# Binder changes against a Paraburkholderia HPt protein

The target is a Paraburkholderia protein containing an HPt (histidine phosphotransfer) domain. Its site spans two helical stretches and a loop, with a hydrophobic patch bordered by polar and charged side chains. Every structure and binding effect here is computed, and however plausible, none has been measured.

Target sequence: MASGTRRRGWSDLIGEGPADLRETLIDSAHADLRAALEALCARDFERAEFIAHRMKGTARLLDVHATIAACIALETQCRQRDAARSRTALSQLARSFDAAFHALDAPAQSIDPTRSFESDT

Starting binder, a 63-residue minibinder: MKTKEEMKEELRQIVKDNSGSTIEAQLLVLKIFAEVADDEEDKILNEVFVDVYEELLKKLRAQ

The two are predicted to dock like this:
Amino acid sequence: MASGTRRRGWSDLIGEGPADLRETLIDSAHADLRAALEALCARDFERAEFIAHRMKGTARLLDVHATIAACIALETQCRQRDAARSRTALSQLARSFDAAFHALDAPAQSIDPTRSFESDT
Amino acid sequence: MKTKEEMKEELRQIVKDNSGSTIEAQLLVLKIFAEVADDEEDKILNEVFVDVYEELLKKLRAQ
């Protein structure tokens, strides 16, 4: 069971799995967004970059390209110590996470065509 | 000159009036933070954004 569904299991577990795991990931993302906000408010770009890197890990677990890109954008702006662009990147990252979590709450609809999974149609 | 509490109440009202959920309010806090462009590191204003975001986060966790 676990090894045969490892890749799909994570997506299914998060999207249609136990509410505790979904709520934990959502809570973790919101806590990280709050910590990044606090870091940028303090002009602590090293900490903001570290938090963006951590959130990128969450985005990779969810396999959401847009959110991964948003995390990279925040990392980049923090590395450049660009306060204004970092604030914008944080806002856009937060919206991307919200969109990703709404997609996980959608009914089990085929957003991805299953052509590669069903070879006899 | 506004106090920290006056600024917090203004931000609370703005996000309450312009969002339909706690999550939307949190997103709006971050958007306003990005638009205010705090180049002088205004500590009191920055604390306002952190405090209101934290209040919304606590509200979300209580739902």
């Amino acid at each position: 069971m676990a090894s045969g569904t490892r890749r799909r299991g994570w997506s299914d577990l998060i999207g249609e799995g136990p509410a505790d795991l979904r709520e934990t990931l959502i809570d973790s993302a919101h806590a990280d967004l709050r910590a990044a906000l606090e870091a940028l408010c303090a002009r602590d770009f090293e900490r903001a970059e570290f938090i963006a890197h951590r959130m990128k890990g969450t985005a990779r677990l969810l396999d959401v390209h847009a959110t991964i890109a948003a995390c990279i954008a925040l990392e980049t702006q923090c590395r450049q110590r660009d306060a204004a662009r970092s604030r914008t990147a944080l806002s856009q990252l937060a919206r991307s996470f919200d969109a990703a979590f709404h997609a996980l709450d959608a009914p089990a609809q085929s957003i991805d065509p299953t052509r590669s999974f069903e070879s006899d149609t | 000159m506004k106090t920290k509490e006056e600024m917090k109440e203004e931000l609370r009202q703005i996000v309450k009036d312009n969002s339909g959920s706690t999550i939307e309010a949190q997103l709006l806090v971050l958007k306003i933070f990005a638009e205010v462009a705090d180049d002088e590191e205004d500590k009191i204003l920055n604390e306002v954004f952190v405090d209101v975001y934290e209040e919304l986060l606590k509200k979300l966790r209580a739902q």

The binder's helix 2 sets Leu27, Leu30, Phe33 and Ala34 against the target, chiefly along the stretch from Arg87 to Asp98. Its helix 3 runs along the target's Asp27 to Cys41, and the connecting loop meets the target's Arg43. The starting design is the first running best.

## L57Q and R61N

Predicted affinity falls sharply with these helix 3 changes. Gln57 still lies against the target's His30, as leucine did, but the shorter Asn61 hardly reaches the target's Asp27. The pose shifts, and binder Asp39 loses its backbone hydrogen bond to the target's Arg43. Losing a positive charge beside an aspartate may contribute.

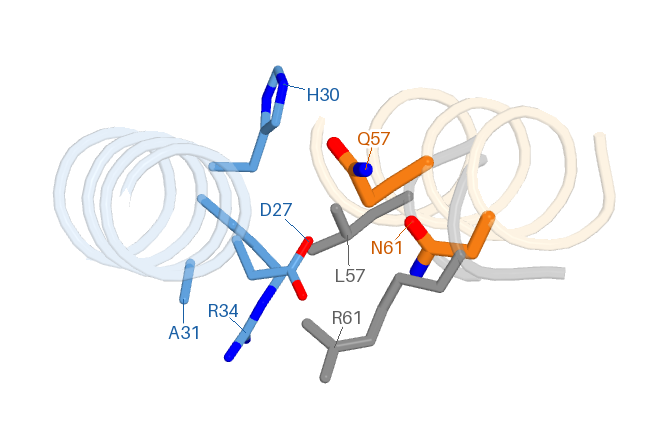
L57Q and R61N near target Asp27 and His30, with old side chains gray, new ones orange and target residues blue. These views use one predicted model apiece and draw its polar contacts as dashes; some don't hold up in repeat predictions, and the text doesn't count them.

## K31R and A34V

The modelled interface deteriorates badly, leaving no reliable pose. In helix 2, Lys31 only grazed the target's Ser91 and Arg95, while Ala34 sat against its Arg87. Arginine preserves the charge, whereas branched valine may crowd a snug spot.

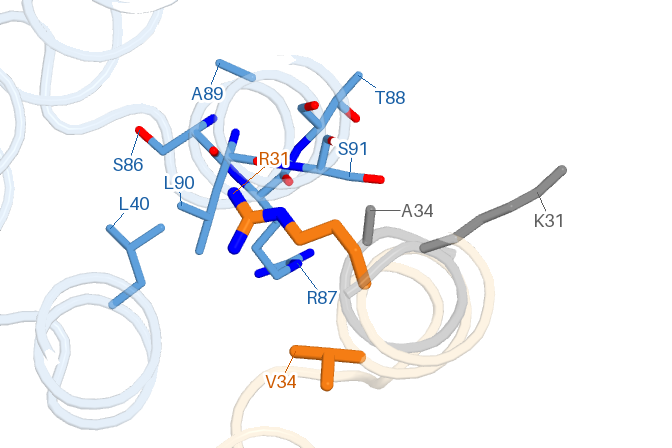
K31R and A34V on the earlier pose, near target Arg87 and Ser91.

## F33W and A34Y

This variant is far less likely to bind, by the model, and cannot be placed with confidence. Binder Phe33 nestled among the target's Leu37, Leu40, Cys41 and Arg87. Enlarging both it and its neighbor probably overfills that space.

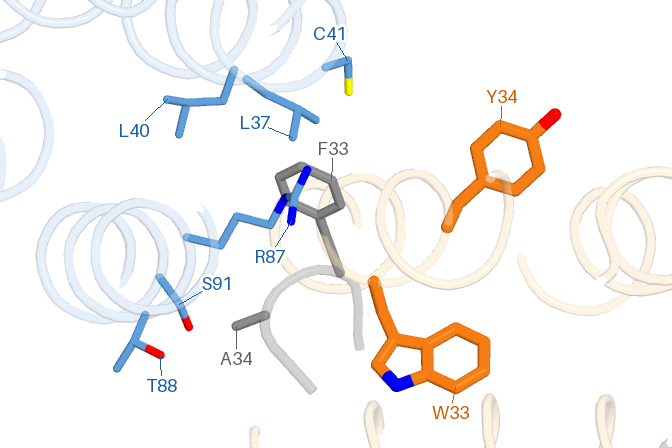
F33W and A34Y with target Leu37, Leu40, Cys41 and Arg87.

## A34Y and L57Y

These two tyrosines are expected to hurt greatly, and the pose becomes uncertain. They replace aliphatic contacts with the target's Arg87 and His30, respectively. Bulk at binder position 34 is again a suspect, though not an isolated one.

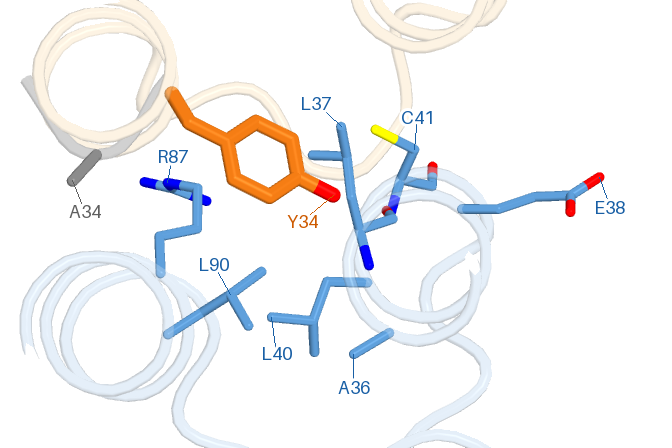
A34Y on the earlier pose, near target Leu37, Cys41 and Arg87.

## D39E and V50E

Predicted affinity drops steeply, with no dependable pose. The binder's loop residue Asp39 made a backbone hydrogen bond to the target's Arg43, and its Val50 covered the target's Leu37, Glu38 and Cys41. Glutamate at 50 would put charge on a hydrophobic patch beside another acid, a likely penalty.

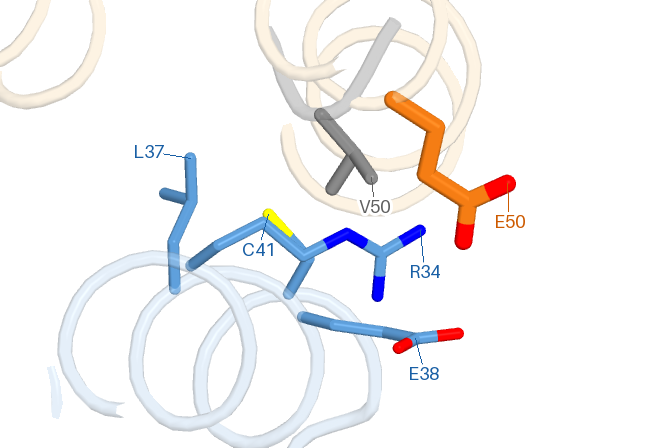
V50E on the earlier pose, facing target Leu37, Glu38 and Cys41.

## F33L and K58E

The modelled interface deteriorates severely, and the binder finds no settled position. Its Lys58, in helix 3, had no steady contact, so suspicion falls on position 33, where leucine may underfill the space around the target's Leu37 and Cys41.

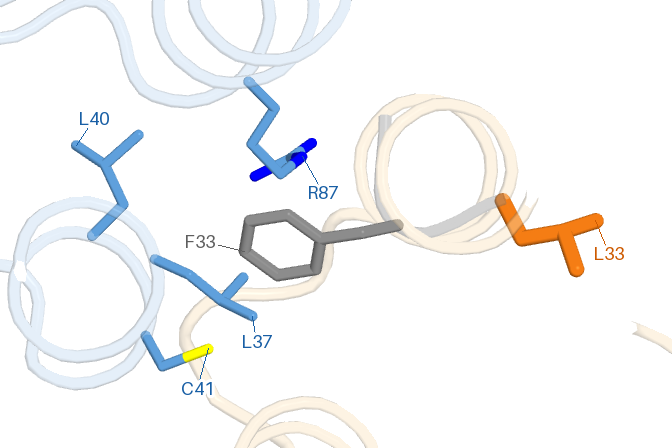
F33L on the earlier pose, among target Leu37, Leu40, Cys41 and Arg87.

## E41M and F49M

By the model, this variant is much less likely to bind, and its placement is unresolved. The binder's loop residue Glu41 had no lasting target contact, and Phe49 in helix 3 only brushed the target's Leu37. These contacts do not explain the loss.

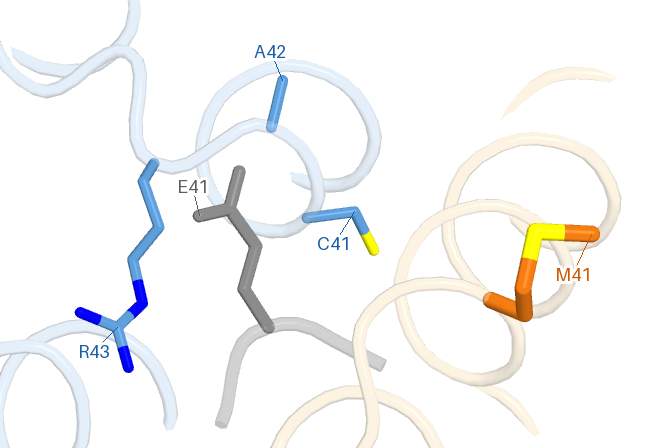
E41M on the earlier pose, near target Cys41 and Arg43.

## L30V and Y53K

Predicted affinity falls heavily, and no trustworthy pose emerges. Binder Leu30 and Tyr53 both rested on the target's Leu37, also touching its Ser91 and Arg34, respectively. Valine shortens the reach, while lysine trades an aromatic face for a charge that Arg34 could repel.

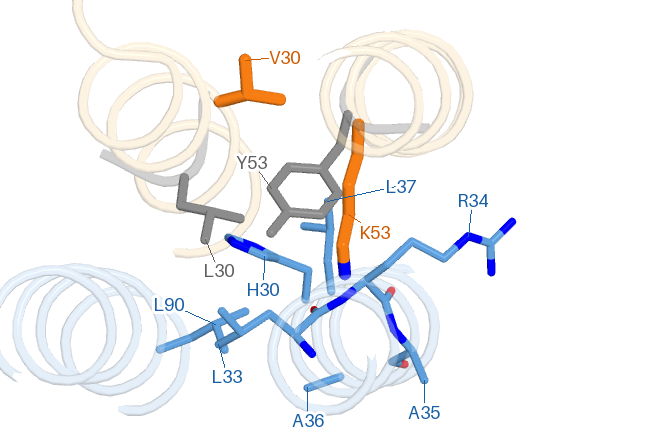
Y53K and L30V on the earlier pose, near target Arg34 and Leu37.

## L30H and E54W

The pair is expected to hurt badly, with the pose left in doubt. Histidine brings a polar ring to the binder's contact with the target's Leu37, and tryptophan removes binder Glu54's salt bridge to the target's Arg34. Their effects cannot be separated.

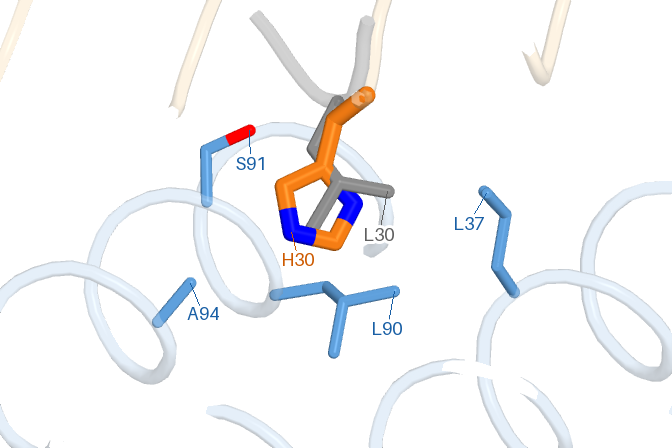
L30H with target Leu37, Leu90, Ser91 and Ala94.

## L27M and K31R

The modelled interface deteriorates greatly and loses its defined pose. Binder Leu27 lay across the target's Ala94, Arg95 and Asp98, where flexible methionine may sit less firmly. Position 31 was only marginally in contact.

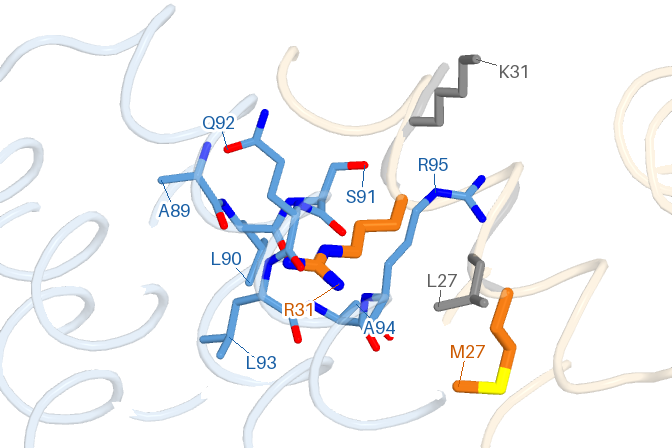
K31R and L27M on the earlier pose, near target Ser91, Ala94 and Arg95.

## D39M and E41Q

These loop changes send predicted affinity far down, without a credible pose. Binder Asp39's hydrogen bond to the target's Arg43 involved backbone, and Glu41 had no steady partner. Removing two acids near an arginine might weaken attraction or reshape the loop.

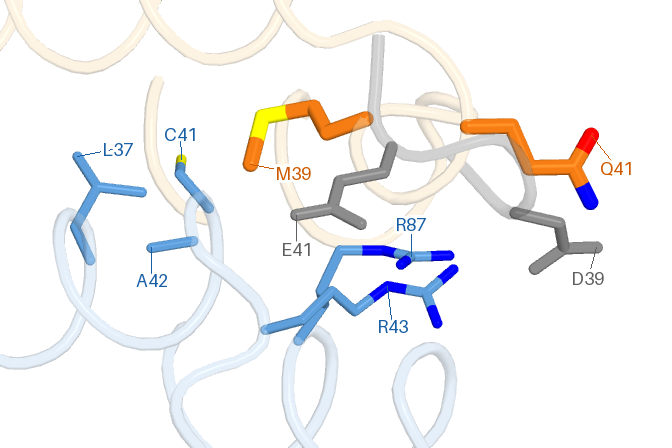
D39M and E41Q on the earlier pose, near target Cys41 and Arg43.

## E54S and K58E

Predicted affinity rises, and both changes enter the running best. Yet binder Ser54 gives up the salt bridge and merely grazes the target's Arg34, position 58 still has no steady contact, and Leu27 leaves the target's Arg95. The contacts do not explain the gain, but they show that this bridge is dispensable here.

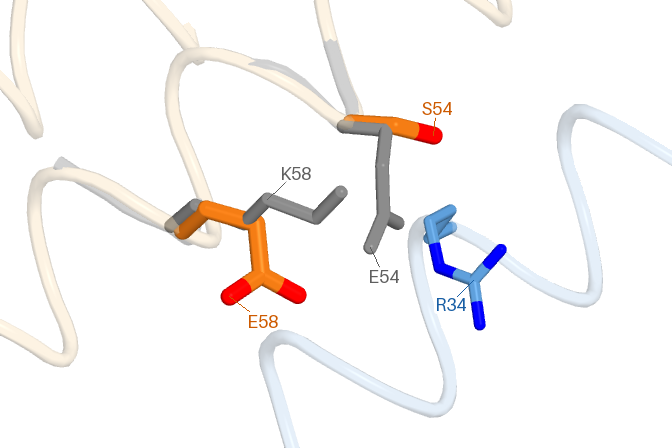
E54S and K58E near target Arg34.

## K31L and E35Q

This variant is less likely to bind than the new running best, by the model, and adopts a different pose. Binder Leu31, formerly a lysine skimming the target's Ser91, meets its Trp10, Ile14, Leu21 and Leu61. Binder position 35, previously free, now touches the target's Leu25 and hydrogen-bonds to its Ser28 and Thr58. The added hydrophobic surface may favor this other site.

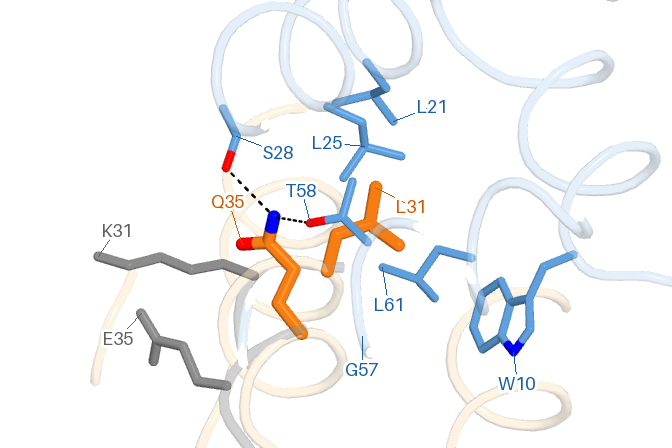
E35Q and K31L, with the old binder laid onto the new pose, near target Trp10, Leu25, Ser28 and Leu61.

## K31R and V50I

The modelled interface improves, and both changes are carried forward. Binder Arg31 still only skims the target's Ser91. Ile50 keeps valine's contacts with the target's Leu37, Glu38 and Cys41, perhaps filling the patch better. Elsewhere, binder Gln26 gains contact with the target's His30, Tyr53 hydrogen-bonds to it and Leu60 leaves it, while Arg61 settles against the target's Asp27. Arg31 is evidently tolerated here, which points toward its partner changes in the earlier losses.

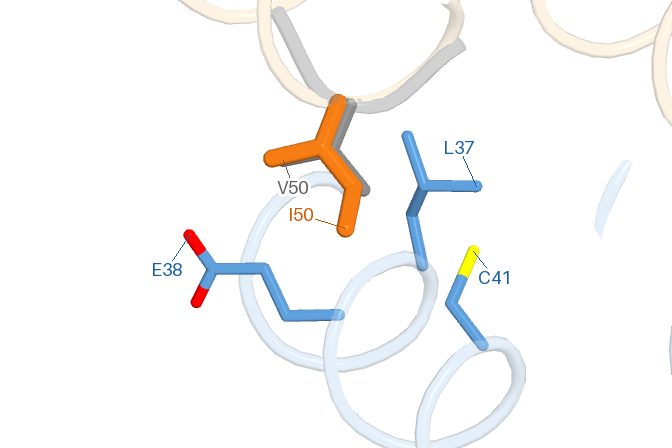
V50I against target Leu37, Glu38 and Cys41.

## E35Q and E41D

Though conservative, these changes are expected to hurt considerably. Binder position 35 stays without a steady contact, and Asp41 gains only a faint one with the target's Arg43. The interface offers no clear explanation.

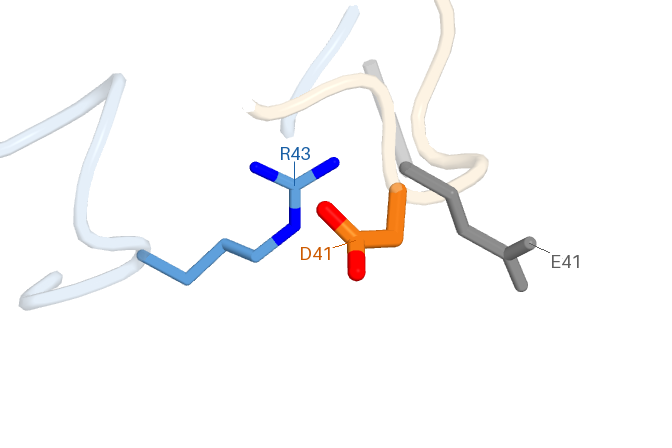
E41D near target Arg43.

## L30N and Y53W

Predicted affinity plunges, and the pose is no longer secure. Binder Leu30 and Tyr53 both covered the target's Leu33 and Leu37. Asparagine is a poor match for leucines, and tryptophan lacks the hydroxyl that presumably bonded to the target's His30.

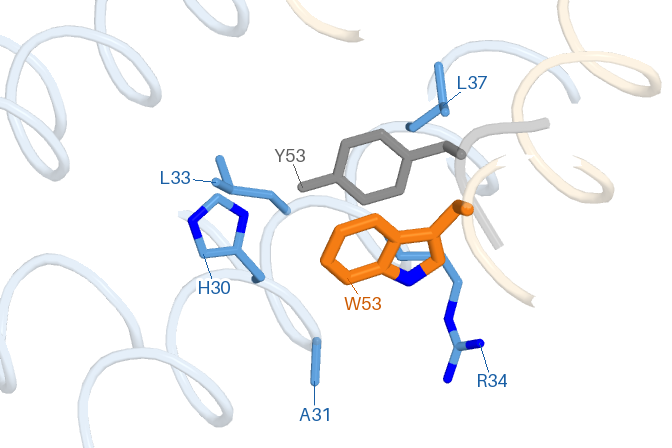
Y53W on the earlier pose, near target His30, Leu33, Arg34 and Leu37.

## R31L and A34F

The model makes this variant far less likely to bind. Binder Leu31 now reaches the target's Leu33, Leu37 and Ala94, and Phe34 extends from its Arg87, where it adds a backbone hydrogen bond, to Leu37, Cys41 and Leu90. But the pose shifts: binder Leu27 abandons the target's Ala94 and Asp98, taking Gln26's place on His30, while binder Leu28 moves onto Ala94 and Arg95. The new packing seems to cost the original fit.

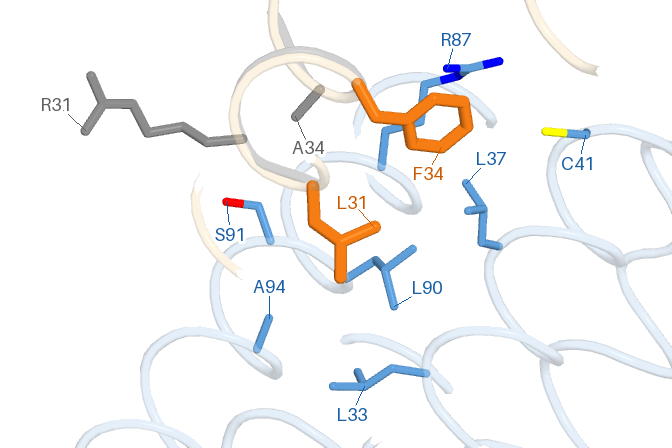
A34F and R31L among target Leu33, Leu37, Arg87 and Leu90.

## L27F and E40G

The modelled interface deteriorates markedly, with no convincing pose. Phenylalanine may be too bulky where binder Leu27 met the target's Ala94 and Asp98. Glycine replaces a glutamate that just reached the target's Arg43 and could loosen the binder's loop.

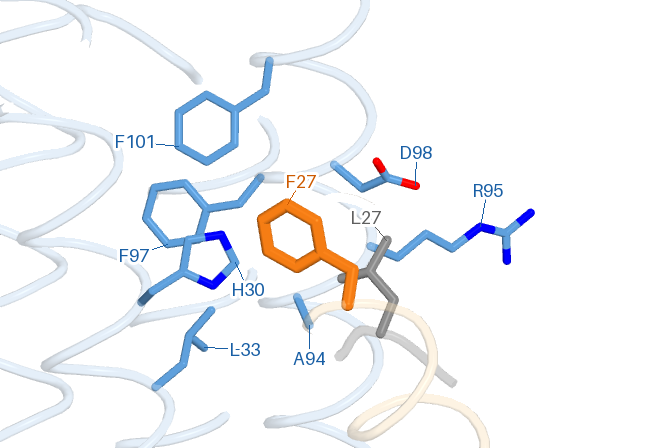
L27F near target Ala94, Arg95 and Asp98.

## What this target wants from a binder

The best design carries K31R, V50I, E54S and K58E. Its modelled interface is confident, and its predicted affinity is far above that of the start.

Final sequence: MKTKEEMKEELRQIVKDNSGSTIEAQLLVLRIFAEVADDEEDKILNEVFIDVYSELLEKLRAQ

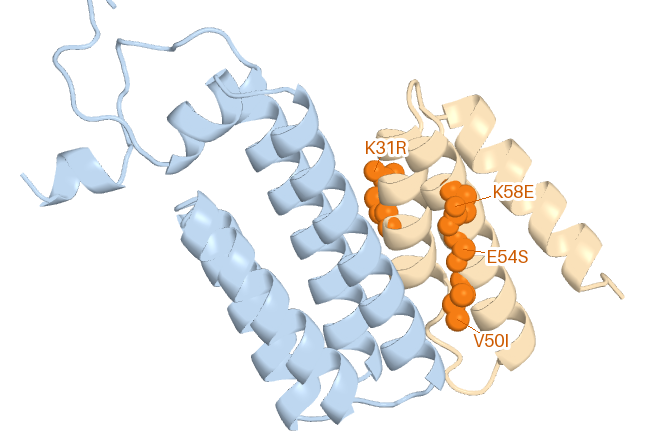
The whole final complex, target pale blue and binder pale orange, with changed side chains as orange spheres.

The predictions favor a close hydrophobic fit around the target's Leu37 and Cys41, supplied by binder Leu30, Phe33, Ile50 and Tyr53, with the tyrosine also hydrogen-bonding to the target's His30. At the edges they favor binder Leu27 against the target's Ala94, a small Ala34 against its Arg87, Leu57 against its His30 and Arg61 in a salt bridge with its Asp27, despite the like charge of the target's Arg34 nearby. Binder position 54 need not pair with that arginine.

They disfavor larger side chains at binder position 34, polar or charged replacements at 30 and 50, resizing Phe33, and leucine at 31, which accompanied a moved pose each time. Variants altering the binder's acidic loop also fared poorly. Because changes always came in pairs, these single-position preferences remain inferences.